Side-chain recognition between a nanobody and a polyketide cyclase family protein

A glutamate in a surface loop, engaged through both its side chain and its backbone, marks the site where the starting nanobody meets its target, a Streptomyces protein of the polyketide cyclase / dehydrase and lipid transport family. All structures and binding outcomes here are computed predictions, not measurements.

Target sequence: MATFRFDTRVAQDPDRVWAVLTDVSMIPQWFPAVQEAHFDGTHRRLTTAEGTLKSLVVTKDDALRRFQYRFVEGMPQPIDFHLGTIDVLPDASGSRVVYSQEILPETLAPIVERAVGEGIAGIARYFAAHS

Starting nanobody: EVQLVESGGGVVQPGGSLRLSCAASGFTFSSYVMSWVRQAPGKGPEWVSAISKDGRRAYYADSVKGRFTISRDNSKNTLYLQMNSLRPEDTALYYCAKDSFSLTKIKYDISSQGTLVTVSS

Predicted structure:
């Protein structure tokens, strides 16, 4: 199983960061590969230039500020296991955002590594521009 | 233009070893995840292995895990595949590929002829 974890520090307080990152409609603002995003109460539907991803939200814990999701449709091959995790933690200068994903089979690992890396970089850019 | 030139293929007996090389040019090599892909006669392309931009993380198909080692030298723009304990089913044309990012499609920028590996007694 492949696992990836990246983090960044942002100047905004944890509640503000949490509100942005858990608002599914905001995903296109910080993740450039996503053109549109829709939430139906249980699933996210993410539109990209090359196809649509559907993910199930499995955790939204406001006390921990932990958001977790699983891709269920639209990956280029069948998934044996996937979990995405975003944590928003207090930090001396604002917040620390930790973004991780786990994936099996490893055929999908390059896609997931790039997605997590682009995601954490996009989060950093969004909050730098909206301080 | 992107150019990838594979070398190091050949004929070996089962249990043998080969080391493949891929010389890259026409793009910033250190900015891309790189992959090895193989195509056996009569089959479609099969992903073999990938390596992160800085070379610190490597990924393998289950069929080659523990026998193959991918590596890269970003100062020489070169990708490698060390193949040990070779089996007849490893017989294929081997390509290196620059991954193109897509969340929904597996894409490879293959612009090369590959290097042939034949494993037979």
């Amino acid at each position: 199983m492949a696992t990836f974890r990246f983090d960044t520090r942002v100047a905004q307080d944890p509640d503000r960061v949490w509100a942005v990152l858990t608002d599914v409609s905001m995903i296109p603002q910080w993740f450039p590969a996503v053109q549109e995003a829709h939430f139906d109460g249980t699933h996210r539907r993410l539109t990209t230039a090359e196809g649509t991803l559907k993910s199930l939200v499995v955790t939204k814990d406001d006390a921990l500020r932990r958001f977790q999701y699983r891709f269920v449709e639209g990956m280029p091959q069948p998934i044996d296991f996937h979990l995405g995790t975003i944590d928003v933690l207090p930090d001396a200068s604002g917040s620390r955002v930790v973004y991780s994903q786990e994936i099996l089979p490893e055929t999908l690992a390059p896609i997931v590594e790039r997605a997590v890396g682009e995601g954490i970089a996009g989060i950093a850019r969004y909050f730098a521009a909206h301080s | 233009e992107v150019q990838l030139v594979e070398s190091g293929g050949g004929v070996v007996q089962p249990g043998g070893s080969l080391r493949l090389s891929c010389a890259a040019s026409g793009f910033t090599f250190s900015s891309y995840v790189m992959s090895w892909v193989r195509q056996a006669p009569g089959k479609g392309p099969e992903w073999v292995s990938a390596i992160s931009k800085d070379g610190r993380r490597a990924y393998y198909a289950d069929s080659v895990k523990g026998r193959f080692t991918i590596s890269r030298d970003n100062s020489k723009n070169t990708l490698y595949l060390q193949m040990n304990s070779l089996r007849p089913e490893d017989t294929a044309l081997y390509y290196c590929a620059k991954d193109s990012f897509s969340l929904t499609k597996i894409k490879y920028d293959i612009s090369s002829q590959g290097t042939l590996v034949t494993v037979s007694s």

Residues are numbered sequentially along each chain, not by an antibody scheme. The glutamate is target E50, and it meets binder S102, T104 and K107 in the nanobody's third hypervariable loop. The site also includes a target helix bearing E106, P110, E113 and R114, and a strand bearing F4. Each candidate is compared with the working design, the best so far, which at first is the starting nanobody.

The first candidate, F101Y, adds a hydroxyl to a binder ring that rests against R114 and A115 of the target helix. Predicted binding is essentially unchanged, and the change is not kept. The tyrosine lies against target P110 and I111 and makes a backbone hydrogen bond to R114, apparently an even trade.

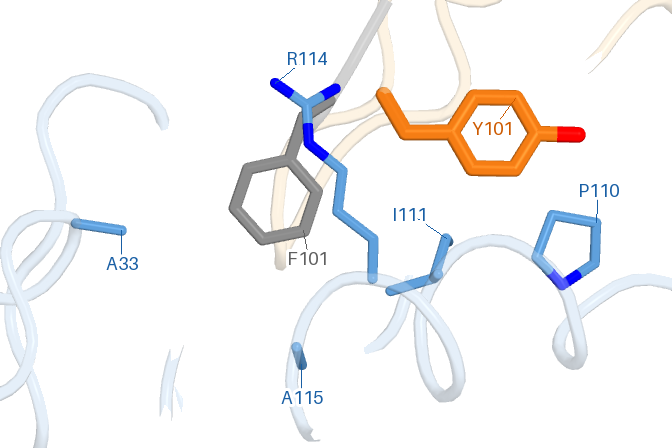
Binder change F101Y, with the old side chain in gray, the new one in orange, and target residues including P110, I111 and R114 in blue. These views use one predicted model apiece and draw its polar contacts as dashes; the text counts only contacts that most of the models share.

L103E puts a carboxylate in place of a binder leucine that touches target F31 and L53. Predicted affinity falls sharply, and no reliable pose emerges. The likely cost is that of drawing a charge out of water into a hydrophobic patch.

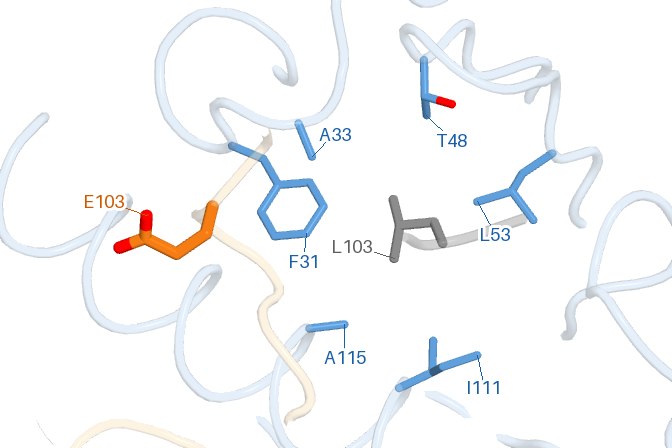
L103E laid onto the working design's pose, with target F31, A33 and L53.

L103I offers the same target residues, F31 and L53, an isomer of leucine. It is a far poorer predicted binder, with no dependable placement, so leucine stays. Isoleucine branches closer to the backbone, which suggests that this patch selects for shape as well as hydrophobicity.

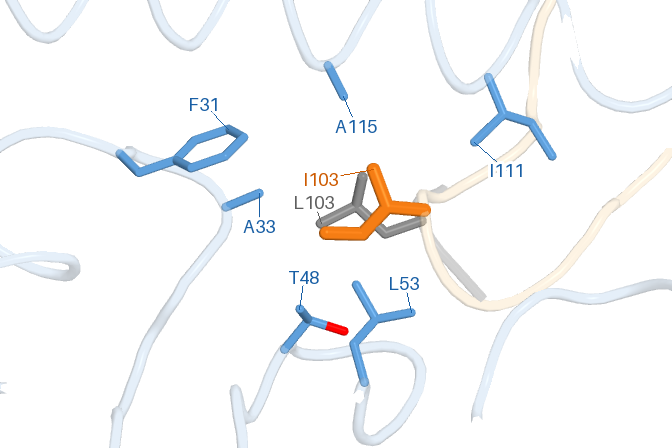
L103I with target F31, L53 and I111.

F101R replaces the binder ring beside target R114 and A115 with a flexible, positive side chain. Predicted affinity holds level, and the change is set aside. The arginine only grazes target R114 and E118. Binder S102 gains a backbone hydrogen bond to R114, while binder L103 loses target F31. The ring's packing appears dispensable.

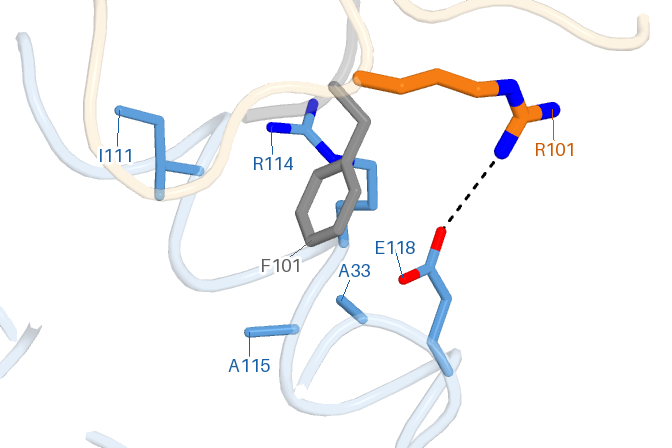
F101R with target R114, A115 and E118.

S102Y enlarges the binder serine that hydrogen-bonds to target E50. The modelled interface deteriorates severely, and serine is retained. There is no trustworthy pose to inspect, but a bulky ring probably cannot fit where the short hydroxyl reaches the glutamate.

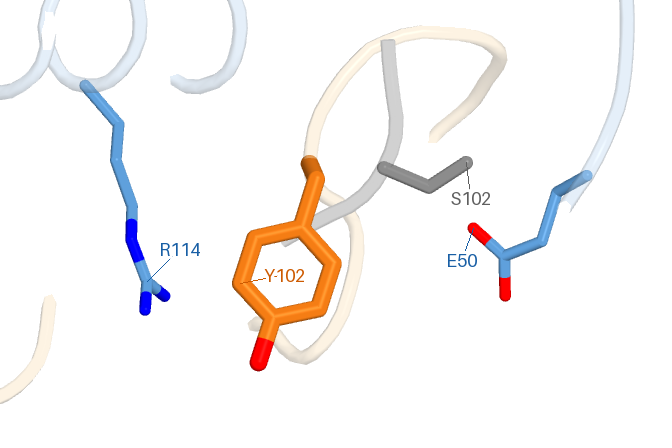
S102Y laid onto the working design's pose, with target E50 and R114.

V33L lengthens a binder valine that just brushes target P110. The candidate is neither a better nor a poorer predicted binder and is not adopted. Leucine does settle against the proline, but that contact alone seems to add little.

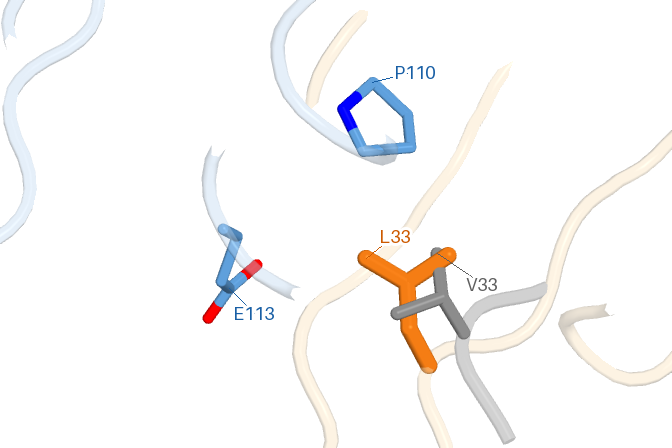
V33L with target P110 and E113.

F101G removes the binder side chain that lies on target R114 and A115. Predicted binding is stronger, and this candidate becomes the working design. Glycine makes a backbone hydrogen bond to R114, although binder L103 loses target F31 and binder K107 loses its salt bridge to target E50. Tyrosine makes such a backbone bond without benefit, so the bond alone is an unlikely explanation. Glycine's small size and flexibility may let the loop sit with less strain.

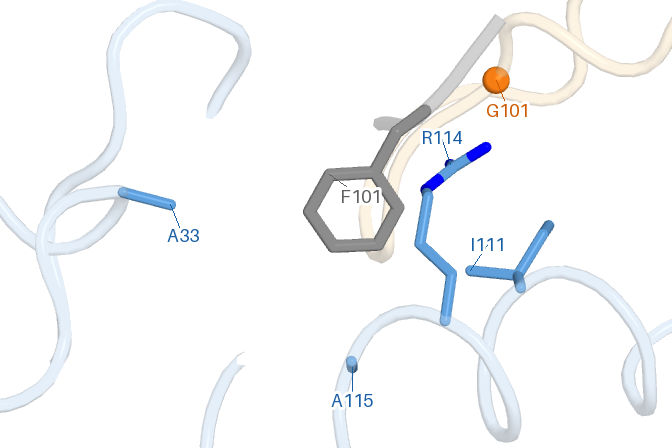
F101G with target I111, R114 and A115.

V33R places a charge on the binder where valine now rests against target P110. Predicted affinity falls, and the working design stands. The arginine keeps that contact, hydrogen-bonds to the proline's backbone and forms a salt bridge with target E113, but it also approaches the like charge of target R114. Binder Y59 loses its hydrogen bond to E113, and binder L103 shifts off target L53. Repulsion and rearrangement plausibly outweigh the new bonds.

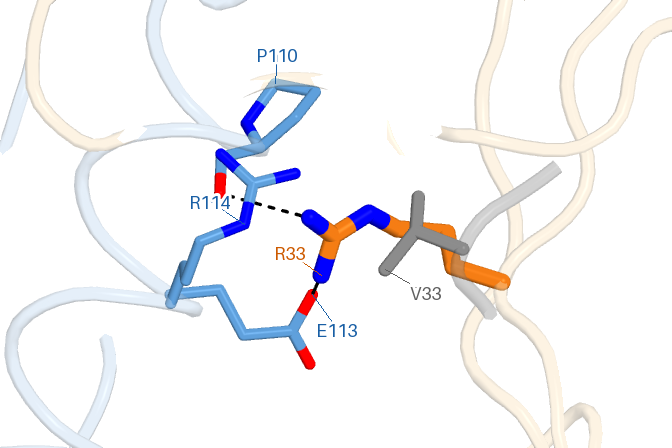
V33R with target P110, E113 and R114.

Y59L substitutes leucine for a binder tyrosine that spans target A2, F4, E106 and A109 and hydrogen-bonds to E113. Predicted binding is much weaker, so the change is dropped. The nanobody cannot be placed with confidence, perhaps because a smaller aliphatic group fails to bridge the target's strand and helix.

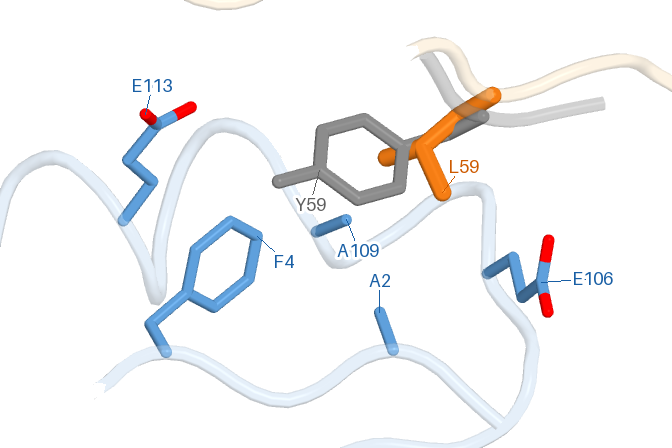
Y59L with target A2, F4, E106, A109 and E113.

I106Y introduces a ring where a binder isoleucine nestles among target P76, Q77 and I111. The result is a poorer predicted binder, and isoleucine remains. Tyrosine keeps those neighbours and adds hydrogen bonds to Q77 and the backbone of target T107 and L108. Other contacts form too, but binder V33 parts from target P110, and binder W47 and Y59 lose their packing against target E106. The larger residue may gain its bonds by displacing the rest of the nanobody.

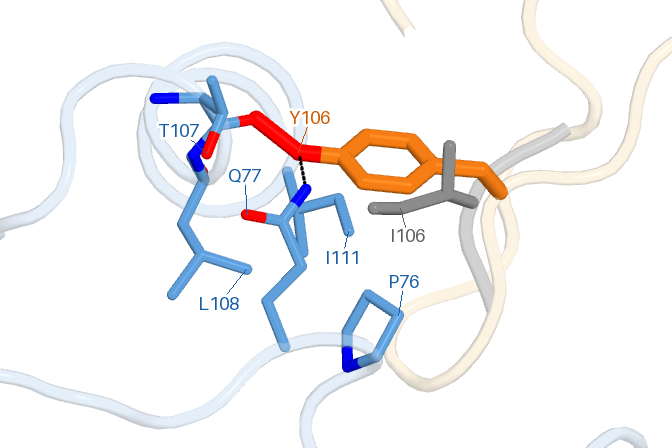
I106Y with target P76, Q77, T107, L108 and I111.

Y59Q exchanges the binder tyrosine lying across the target's strand and helix for a polar amide. The modelled interface deteriorates, and the change is discarded. Glutamine still reaches target A2, E106 and A109 but lacks the contact with F4 and the hydrogen bond to E113. Together with the leucine result, this suggests a need for a broad aromatic face.

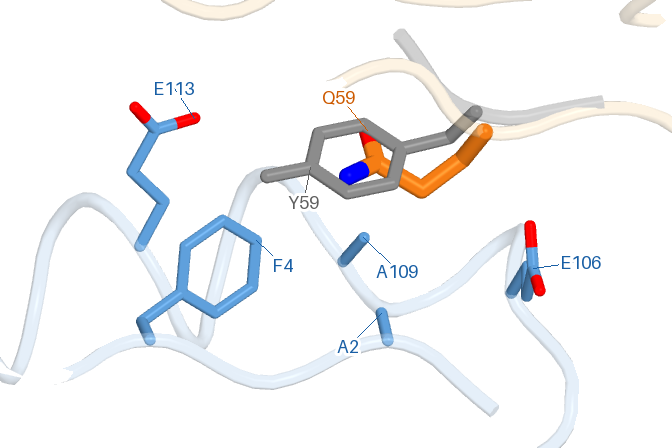
Y59Q with target A2, F4, E106, A109 and E113.

S100Y alters a binder serine that has no lasting contact with the target. Predicted affinity stays about the same, and the serine is kept. Although binder K107 regains its salt bridge with target E50, the tyrosine finds no steady partner, which probably explains the indifference.

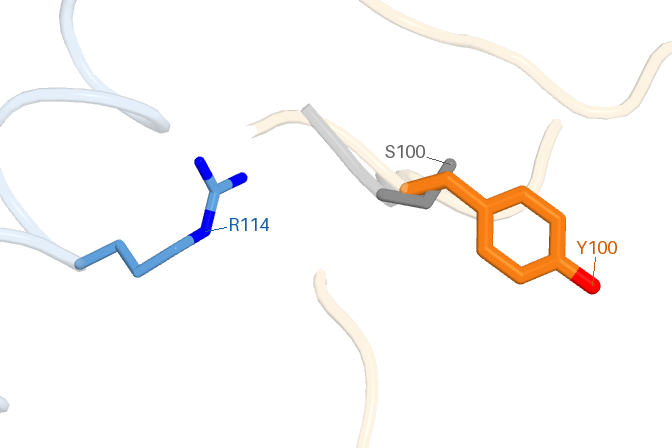
S100Y with target R114.

R57K keeps the charge of a binder arginine that leans on target F4 and pairs with E113. Predicted binding is comparable, leaving the working design as it is. Lysine gives up both contacts for a hydrogen bond to the backbone of target T3, and binder Y59 loses its bond to E113. The contacts do not make clear why these losses cost so little.

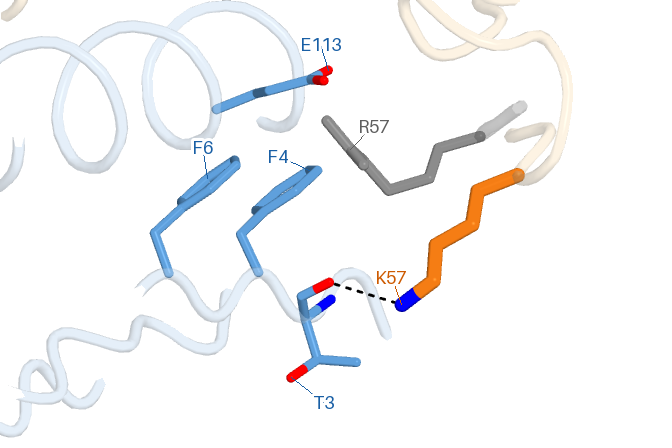
R57K with target T3, F4 and E113.

V33I adds a carbon to the binder valine on target P110. Predicted affinity rises, and the change joins F101G in the working design. Isoleucine touches both P110 and E113, while binder L103 recovers target F31. Since leucine brings no gain here, albeit in an earlier working design, the advantage may lie in adding reach while keeping valine's branch near the backbone.

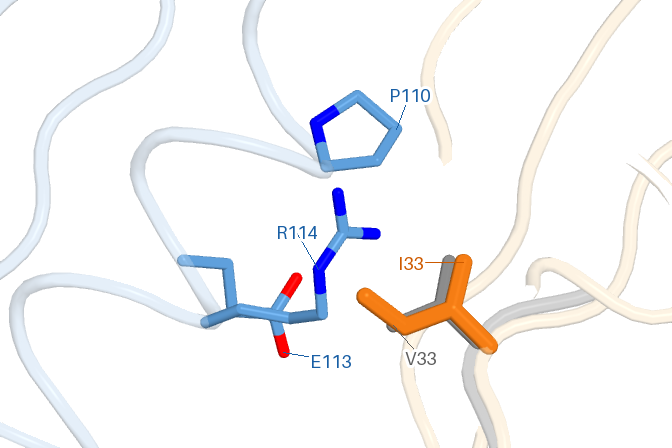
V33I with target P110, E113 and R114.

Y59W widens the binder ring that now contacts target A2, F4 and A109 and hydrogen-bonds to E113. The modelled interface improves, and the change is carried forward. Tryptophan forgoes the hydrogen bond but covers all those residues and E106 as well. Binder R57 forms a salt bridge with E113, and binder L103 reaches target A33. Aromatic surface thus seems to matter more here than the hydroxyl.

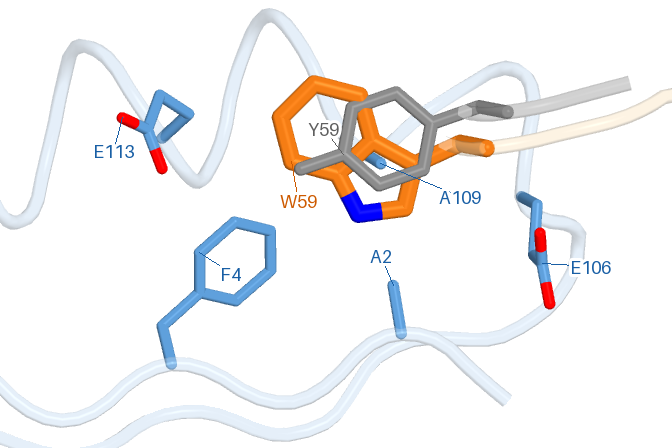
Y59W with target A2, F4, E106, A109 and E113.

The best design overall is V33I/Y59W/F101G, a far better predicted binder than the starting nanobody, with a confidently modelled interface.

Final sequence: EVQLVESGGGVVQPGGSLRLSCAASGFTFSSYIMSWVRQAPGKGPEWVSAISKDGRRAWYADSVKGRFTISRDNSKNTLYLQMNSLRPEDTALYYCAKDSGSLTKIKYDISSQGTLVTVSS

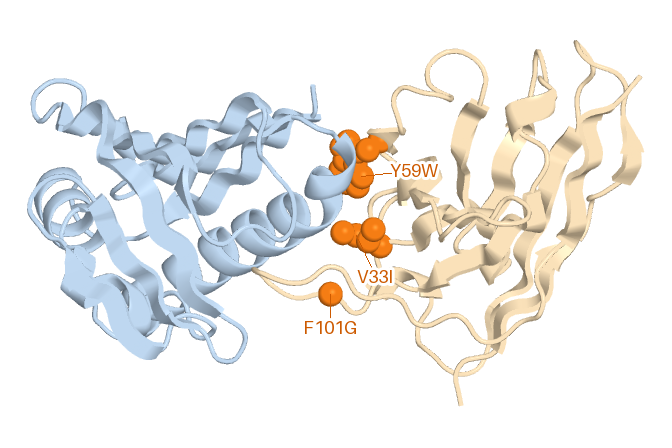
The whole final complex, with the target in pale blue, the binder in pale orange and the V33I/Y59W/F101G changes as orange spheres.

Against this target, the predictions favor a large aromatic residue at binder position 59, spanning target F4 and the helix, and a beta-branched hydrophobe at position 33, preferably isoleucine, against target P110 and E113. In the binder loop they favor glycine at 101 beside target R114, a small hydrogen-bonding serine at 102 for target E50, leucine at 103 for the patch around target F31, and isoleucine over tyrosine at 106. Binder W47, Y60 and K65 hold target E106, binder D99 pairs with target R114, and binder T104 and K105 meet target E50, though no candidate tests these positions. Positions 57 and 100 tolerate the changes tried without gain.

The predictions disfavor a negative charge or altered branching at binder position 103, bulky rings at 102 and 106, smaller nonaromatic residues at 59, and a positive charge at 33 beside target R114. On the whole they favor side chains that fit the surface over those that add polar bonds at the expense of neighbouring contacts.